# Mutational analysis of an antibody Fv against a Streptomyces immunity protein

The target was a contact-dependent growth inhibition system immunity protein from *Streptomyces*.

Target sequence: MTRSPNRDRCLEELERDCWPVPPADATRLVATAHALRRRPIGELTAEDMRLLIGQDIALPYLLPLALKVLRDNPMAEGDMLRG

Starting Fv, numbered sequentially along each chain: VH: DVQLQESGPSLVKPSQTLSLTCSVTGDSVTSDVWSWIRKFPGNRLEYMGYVDYNGNTYYNPSLKSRISITRDTSKNQYYLDLNSVTTEDTATYYCANFYEPYWGQGTLVTVSA VL: DIVLTQSPATLSVTPGNSVSLSCRASQSVIDLLHWYQQKSHESPRLLIKYASTRASGIPSRFSGSGSGTDFTLSINSVETEDFGMYFCQQDLYWPFTFGGGTKLEIK

A model of the two together, with the target as the first chain:
Amino acid sequence: MTRSPNRDRCLEELERDCWPVPPADATRLVATAHALRRRPIGELTAEDMRLLIGQDIALPYLLPLALKVLRDNPMAEGDMLRG
Amino acid sequence: DVQLQESGPSLVKPSQTLSLTCSVTGDSVTSDVWSWIRKFPGNRLEYMGYVDYNGNTYYNPSLKSRISITRDTSKNQYYLDLNSVTTEDTATYYCANFYEPYWGQGTLVTVSA
Amino acid sequence: DIVLTQSPATLSVTPGNSVSLSCRASQSVIDLLHWYQQKSHESPRLLIKYASTRASGIPSRFSGSGSGTDFTLSINSVETEDFGMYFCQQDLYWPFTFGGGTKLEIK
Repeated sequence: MTRSPNRDRCLEELERDCWPVPPADATRLVATAHALRRRPIGELTAEDMRLLIGQDIALPYLLPLALKVLRDNPMAEGDMLRG
Repeated sequence: DVQLQESGPSLVKPSQTLSLTCSVTGDSVTSDVWSWIRKFPGNRLEYMGYVDYNGNTYYNPSLKSRISITRDTSKNQYYLDLNSVTTEDTATYYCANFYEPYWGQGTLVTVSA
Repeated sequence: DIVLTQSPATLSVTPGNSVSLSCRASQSVIDLLHWYQQKSHESPRLLIKYASTRASGIPSRFSGSGSGTDFTLSINSVETEDFGMYFCQQDLYWPFTFGGGTKLEIK
């Protein structure tokens, strides 16, 4: 059985790279980046992708998704370009 | 379908090592991240540890280095070893994959003299 | 360790009525909070992932809400097959932890 469509998989699965979990006193940015790498990629918002792209995380997977968001909703461009 | 099946002894004496096998079908043991979780009498669940894509292991500190998780890619299995058991290790042991998990059926292990 | 406190410990309900189960985390887990169901003699089954996303094959009467420290599992129009234990689980911080559970039982 396949686990789920690619959009239901998270970046940790797609990259085959399970980051060491953060300690409880990690910064909010670090904890948020880890949480976003666990979310299904189909559930990432434009703001989520901006945060990850700005941290140079998972660009091969995220840039195609970000371009799709910009094609479907040009108003999201401001959020993406700030990062 | 991914399926997980625990196997091993149902009775272990105190001070011995509890050893369990999880047999995986429908997926390769190297293509996912694999966990051991146990449920004590009284419905308390404990996440014991997991092994990632590269074979790195992460163990609950509550187990005080008594735990070891290993994989055998040729048999498509992964294992739990828990050393120096006491009656407080009596629990139902589950194997599960890490992401959106499928759980094995669970195996009750009783630690008793 | 992140403590997940579930309430109530036991919830008695007549089938057809709706219920809400609470899970409170000792510090923010963002939305890495998941809900499991475990019926007698069965393995845990994932119901809700990431606070609010239903897992594959889970009926729409199950829903989750919340973020940070306060989370709720709601079951609209409880059915007889829904009775059993419900656990929340966080997997942002190591070690991953479970709540103590809520038993849903027939009134």

All structures and effects were computed, not measured, and each outcome came from comparing predicted interfaces.

## Trial 1

Together, VH Asp32Asn, Tyr53Phe and Glu100Arg and VL Leu32Gln were predicted to make the starting Fv much stickier toward the target. In CDR-H3, Glu100 had lacked a stable contact, whereas Arg100 formed a salt bridge with target Glu13 and a hydrogen bond to the Asp8 backbone, despite lying near Arg9. Phe53 extended the tyrosine's contacts with target Arg16 and Cys18 to Glu12 and Asp17, and Asn32 grazed target Glu13. VL Gln32 stayed against target Ala35, exchanging contact with Arg38 for a hydrogen bond to Arg39.

Removing two negative charges near the target's glutamates plausibly helped, although no mutation was isolated. Despite losing the salt bridge from VL Asp91 to target Arg38 and a backbone hydrogen bond from VH Thr30 to target Arg16, this variant became the current lead.

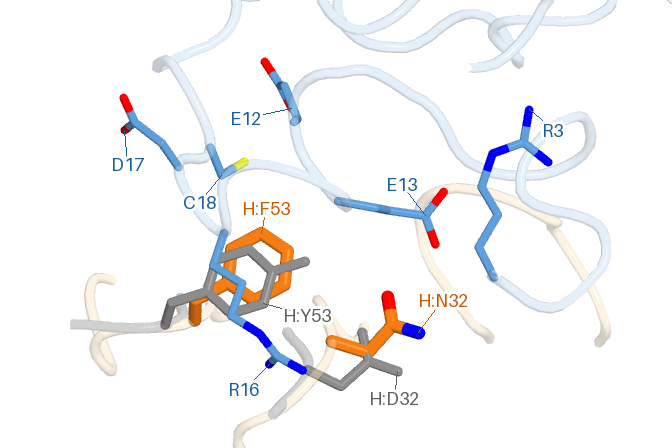
VH Tyr53Phe and Asp32Asn near target Glu12, Glu13, Arg16 and Cys18, with old side chains gray, new ones orange and target residues blue. Dashes in these pictures mark polar contacts in a single prediction; the discussion ignores those that don't recur across predictions.

## Trial 2

In the variant with VH Tyr58Lys and VL Leu92Phe, predicted recognition was far poorer than in the current lead. Lys58 gave up the tyrosine's contact with target Pro20, while Phe92 met only target Ala31, as leucine had. The added charge and bulk thus brought no new partner, and both were discarded.

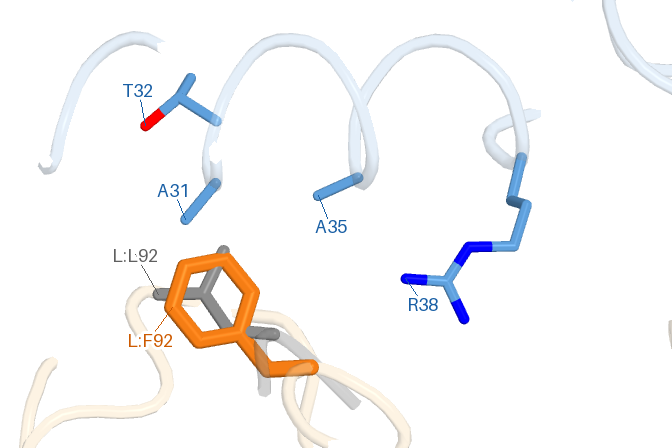
VL Leu92Phe beside target Ala31, Thr32 and Ala35.

## Trial 3

With VH Phe53Ser and VL Tyr50His, predicted binding went down sharply, and the complex could not be modelled reliably. In the current lead, Phe53 had covered target Glu12 and Arg16 to Cys18, and Tyr50 had rested against target Arg39 and Pro40. Smaller, more polar side chains probably covered these surfaces less well.

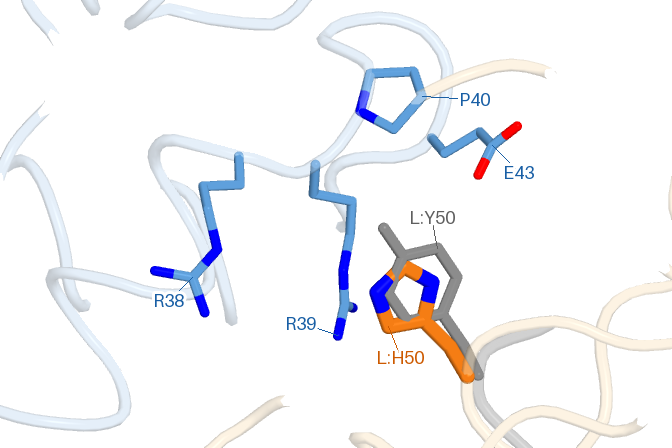
VL Tyr50His overlaid on the current lead's pose, near target Arg39 and Pro40.

## Trial 4

Given VH Asn32Asp and VL Tyr50Trp, predicted binding dropped. Trp50 reached target Ala35 and Arg38 and kept Arg39, but left Pro40. Asp32 lost the asparagine's marginal contact with target Glu13, possibly through charge repulsion. Neither mutation was kept.

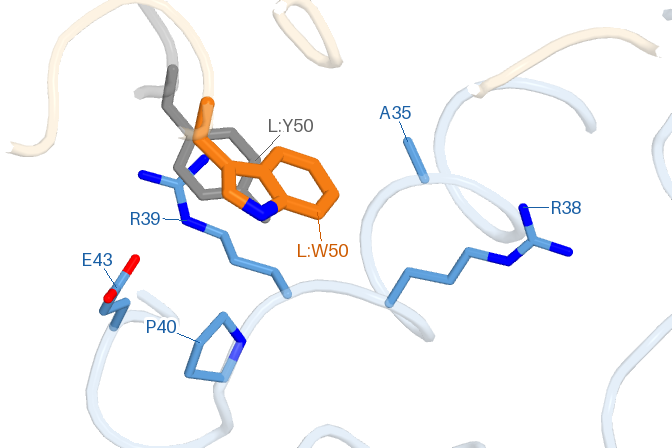
VL Tyr50Trp among target Ala35, Arg38, Arg39 and Pro40.

## Trial 5

VH Asn32Trp and Phe98Ile were combined with VL Tyr50Ser and Leu92Tyr, and the computed outcome was a steep decline. No dependable pose emerged, so the cause remained uncertain. The mutations removed the rings that had met target Arg38 (Phe98) and Arg39 and Pro40 (Tyr50), while adding bulk near target Glu13 and Ala31.

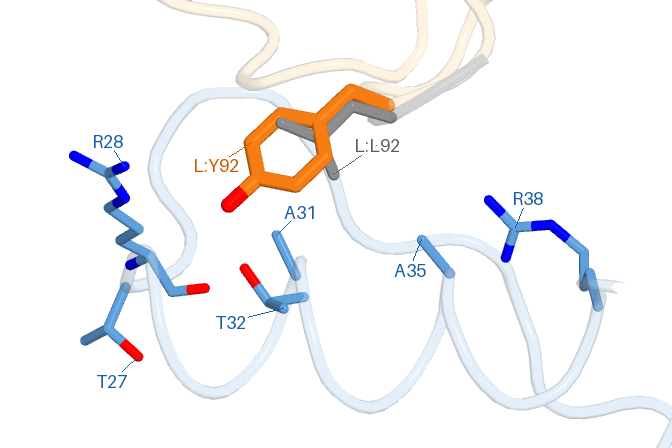
VL Leu92Tyr superimposed on the current lead's pose, near target Ala31, Thr32 and Ala35.

## Trial 6

Carrying VL Tyr50Gln and Phe96Trp, the modelled complex appeared far less stable than the current lead, and its geometry was uncertain. Glutamine offered no ring for target Arg39 and Pro40, and tryptophan may have been too large where Phe96 had met target Val21.

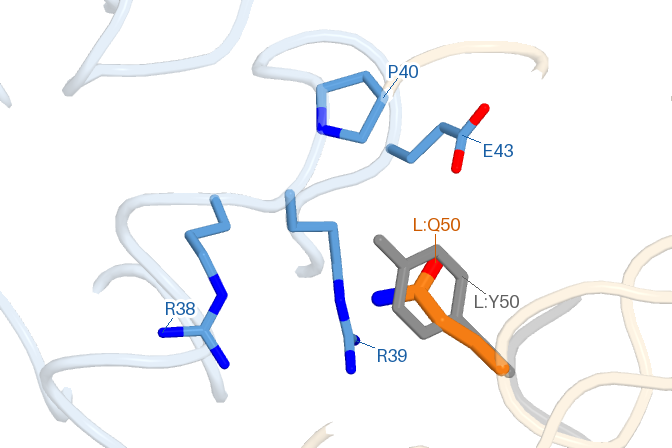
VL Tyr50Gln placed on the current lead's pose, beside target Arg39 and Pro40.

## Trial 7

VL Asp91Ser and Tyr93Thr, both in CDR-L3, rendered the Fv less sticky in the prediction. Position 91 lost its backbone hydrogen bond to target Arg38. Tyr93 had spanned target Pro23, Ala24 and Ala31, but the shorter threonine reached only Ala24. Either loss could have accounted for the result, and the current lead stood.

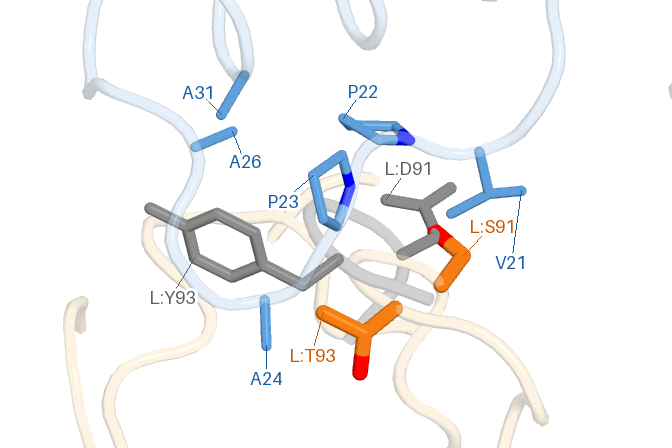
VL Tyr93Thr and Asp91Ser with target Pro23, Ala24 and Ala31.

## Trial 8

In the VH Thr30Trp and VL Gln27Trp variant, computed recognition was much poorer, with no trustworthy placement on the target. Thr30 had only brushed target Arg16, while Gln27 had hydrogen-bonded to the backbone of target Ala24. Bulky indoles may have suited these polar contacts poorly.

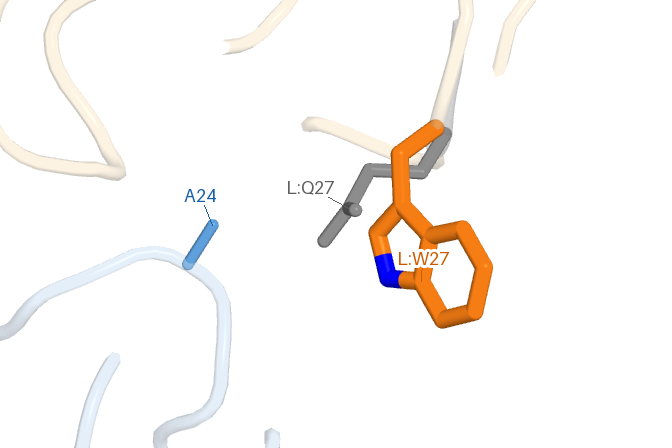
VL Gln27Trp overlaid on the current lead's pose, beside target Ala24.

## Trial 9

For VH Tyr50Phe with VL Phe96Met, expected binding went down steeply, and the pose was unresolved. VH Tyr50, which had lightly touched target Cys18, Pro20 and Val21, lost only its hydroxyl. At position 96, a flexible chain replaced the ring against target Val21. These modest contacts did not explain so large a decline.

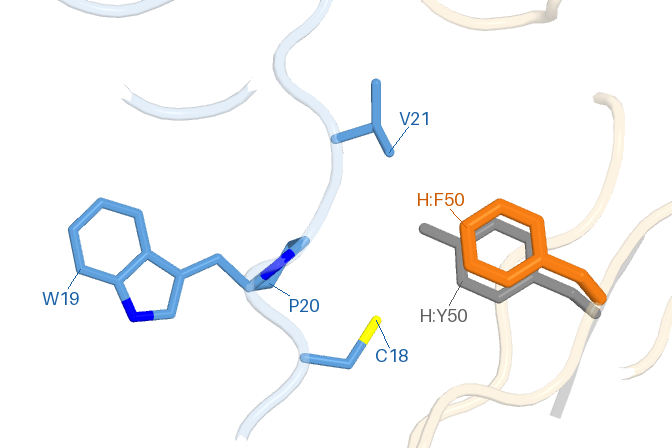
VH Tyr50Phe superimposed on the current lead's pose, near target Cys18, Pro20 and Val21.

## Trial 10

Given VH Tyr50Lys and Tyr58Trp, modelled binding fell. Trp58 kept target Pro20 and added Trp19, and VH Thr30 regained its backbone hydrogen bond to target Arg16. However, Lys50 placed a positive charge close to target Arg38, and repulsion may have outweighed those gains. The pair was set aside.

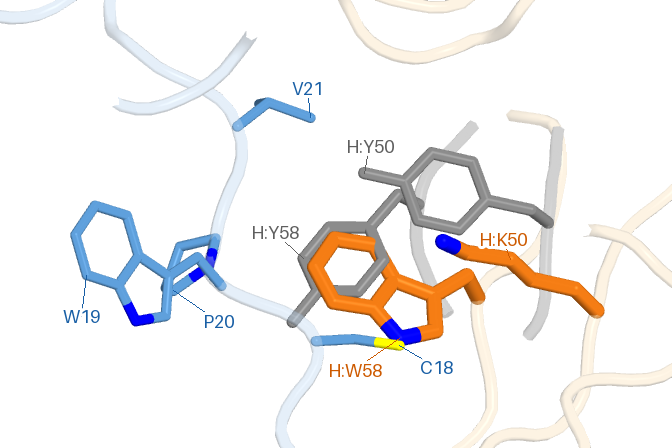
VH Tyr58Trp and Tyr50Lys near target Cys18, Trp19, Pro20 and Val21.

## Trial 11

The Fv received VH Phe53Tyr and Phe98Tyr and VL Tyr50Glu and Tyr93Phe, and the predicted outcome was a large decline without a credible pose. Three mutations merely added or removed a hydroxyl on rings facing target Cys18, Arg38 and Pro23, respectively. Tyr50Glu replaced the ring against target Arg39 and Pro40 with a charge, but its share of the effect was unknown.

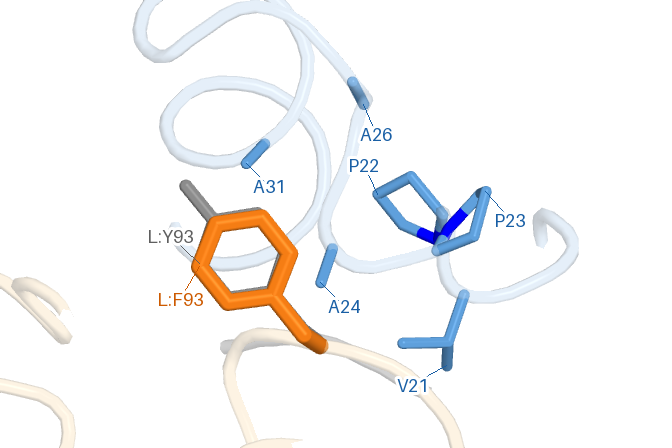
VL Tyr93Phe placed on the current lead's pose, near target Pro23, Ala24 and Ala31.

## Trial 12

Carrying VH Thr57Ala and Tyr58Val, the modelled complex appeared more stable than the current lead. Position 57 made no lasting contact before or after, and Val58 relinquished the tyrosine's contact with target Pro20. The contacts therefore did not explain the gain, though they showed that this ring was dispensable. Both CDR-H2 mutations were carried forward in the new current lead.

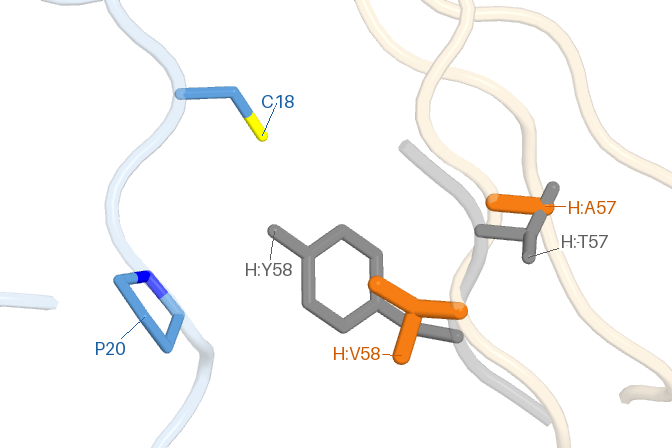
VH Tyr58Val and Thr57Ala near target Cys18 and Pro20.

## Trial 13

VH Phe53Tyr, Phe98Arg and Arg100Glu with VL Trp94Tyr were predicted to make the Fv far less sticky. Arg98 set a like charge beside target Arg38, where the phenyl ring had rested, and Glu100 forfeited the bonds to target Asp8 and Glu13. Tyr53 traded target Glu12 and Asp17 for Glu13. Tyr94 kept target Val21 but lost the main-chain hydrogen bond with Pro22. The links from VL Gln32 to target Arg39 and VL Lys49 to target Glu43 also disappeared. Mismatched charges probably contributed, and the variant was dropped.

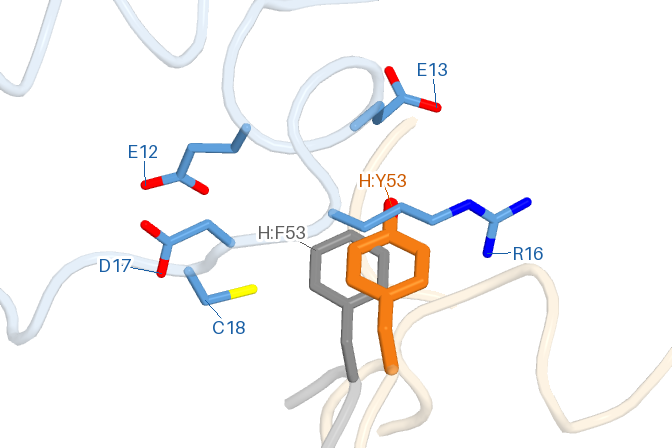
VH Phe53Tyr among target Glu12, Glu13, Arg16, Asp17 and Cys18.

## Trial 14

In the VL Tyr50Arg and Trp94Phe variant, predicted recognition was much poorer. Arg50 kept target Pro40 and formed a salt bridge with Glu43, but left Arg39. Phe94, like tyrosine before it, retained target Val21 without the bond to Pro22. VH Val33, Asp52 and Phe53 all lost target Cys18, suggesting a shift in pose that the salt bridge did not offset.

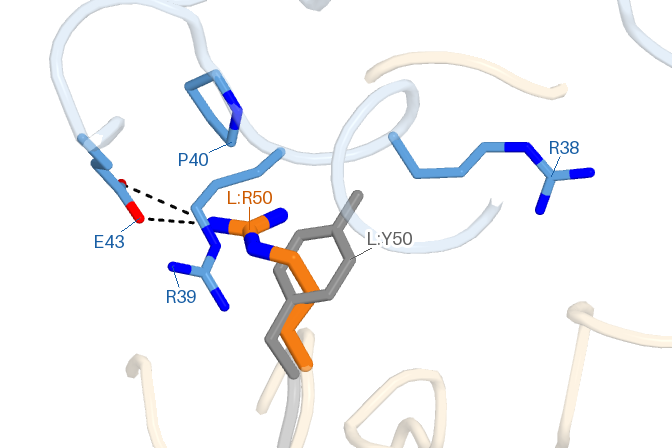
VL Tyr50Arg near target Arg39, Pro40 and Glu43, with the current lead overlaid on the variant's pose.

## Trial 15

With VH Ser31Asp and VL Tyr93Trp, computed binding went down markedly. Asp31 turned a glancing contact with target Arg16 into a salt bridge. Trp93 kept target Ala31 but exchanged Pro23 and Ala24 for Pro22, and VL Gln32 lost its hydrogen bond to target Arg39. The larger ring may have fitted this target loop less well, and the current lead was retained.

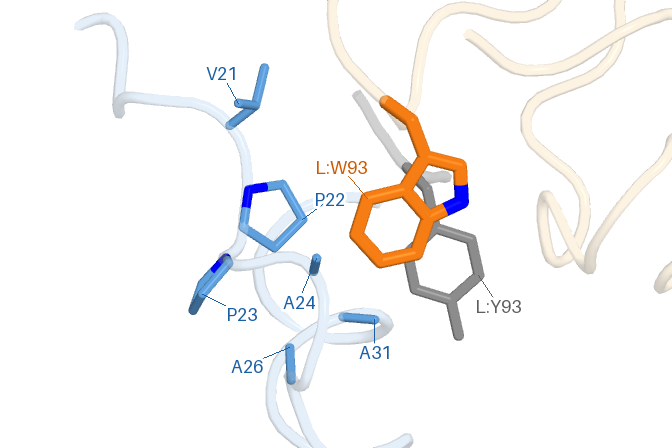
VL Tyr93Trp with target Pro22, Pro23, Ala24 and Ala31.

## Trial 16

Given VH Tyr99Trp and VL Leu92Tyr, expected binding dropped substantially. Trp99 still met target Cys10, Glu12, Glu13 and Arg38, but lost the tyrosine's hydrogen bond to Glu12. Tyr92 extended from target Ala31 to Thr32 and Ala35, hydrogen-bonding to Thr32. Meanwhile, VL Gln32 lost its bond to target Arg39, and VH Val33 left target Cys18. The bulkier rings seemed to disturb existing interactions, and neither was kept.

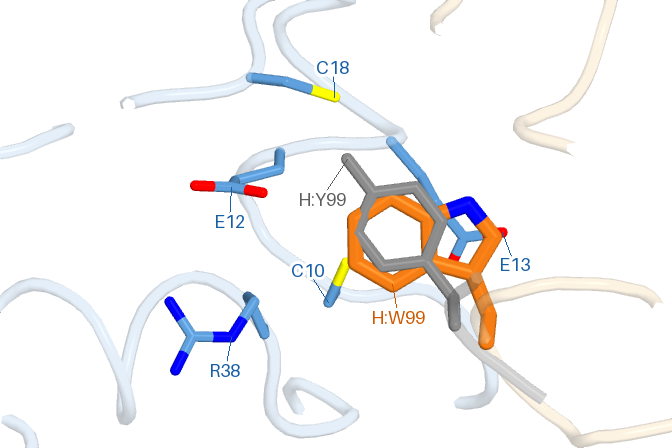
VH Tyr99Trp among target Cys10, Glu12, Glu13 and Arg38.

## Trial 17

VH Phe53Tyr, Val58Tyr, Tyr99Phe and Arg100Glu were introduced, and the predicted outcome was a decline. Tyr58 regained target Pro20, and Tyr53 again traded target Glu12 and Asp17 for Glu13. Phe99 added target Cys18 but lacked the hydroxyl to bond with Glu12. Glu100 faced target Glu13 with a like charge in place of a salt bridge. Weakened pairing with these glutamates was a likely cause, and the current lead remained.

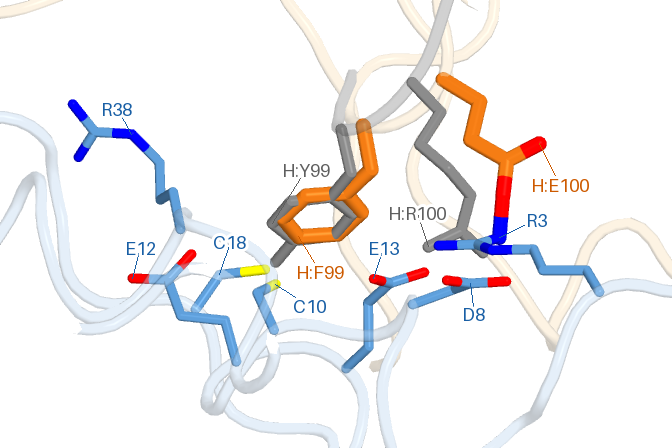
VH Tyr99Phe and Arg100Glu near target Asp8, Glu12, Glu13 and Arg38.

## Final design and requirements of the target

The best design came from trial 12 and carried VH Asp32Asn, Tyr53Phe, Thr57Ala, Tyr58Val and Glu100Arg with VL Leu32Gln. Its predicted binding was far better than that of the starting Fv, with moderate confidence in the interface.

Final sequence: VH: DVQLQESGPSLVKPSQTLSLTCSVTGDSVTSNVWSWIRKFPGNRLEYMGYVDFNGNAVYNPSLKSRISITRDTSKNQYYLDLNSVTTEDTATYYCANFYRPYWGQGTLVTVSA VL: DIVLTQSPATLSVTPGNSVSLSCRASQSVIDQLHWYQQKSHESPRLLIKYASTRASGIPSRFSGSGSGTDFTLSINSVETEDFGMYFCQQDLYWPFTFGGGTKLEIK

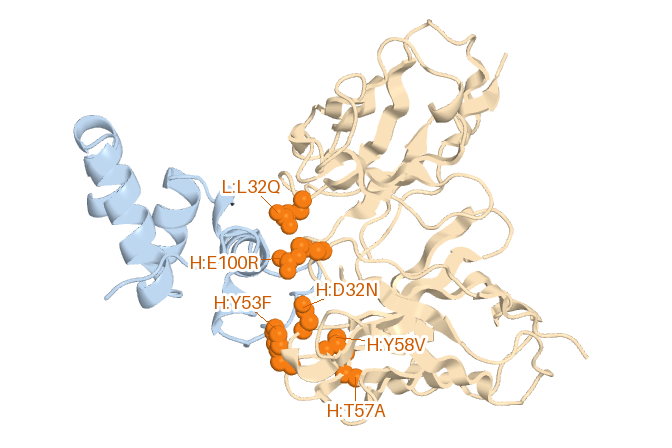
The whole final complex, with the target pale blue, the Fv pale orange and side chains differing from the start as orange spheres.

Because mutations were always combined, preferences at single positions remained inferences. At the target's acidic patch, the predictions favored a positive charge at VH 100 for Glu13, a tyrosine hydroxyl at VH 99 for Glu12, and neutral asparagine at VH 32. They favored phenylalanine at VH 53 against target Arg16 to Cys18 and at VH 98 against Arg38, while a small side chain sufficed at VH 58.

In VL, they favored Asp31 and Gln32 as polar partners of target Arg39, Tyr50 over Arg39 and Pro40, Asp91 at Arg38, and framework Lys49 opposite Glu43. The target loop from Val21 to Ala24 was best served by the rings of VL Tyr93, Trp94 and Phe96, with a hydrogen bond from Gln27.

The predictions disfavored positive charges near target Arg38, acids near Glu13, aromatic replacements for VL Leu92, and every tested substitute for VL Tyr50. New salt bridges or wider contacts did not pay when established interactions were lost alongside them.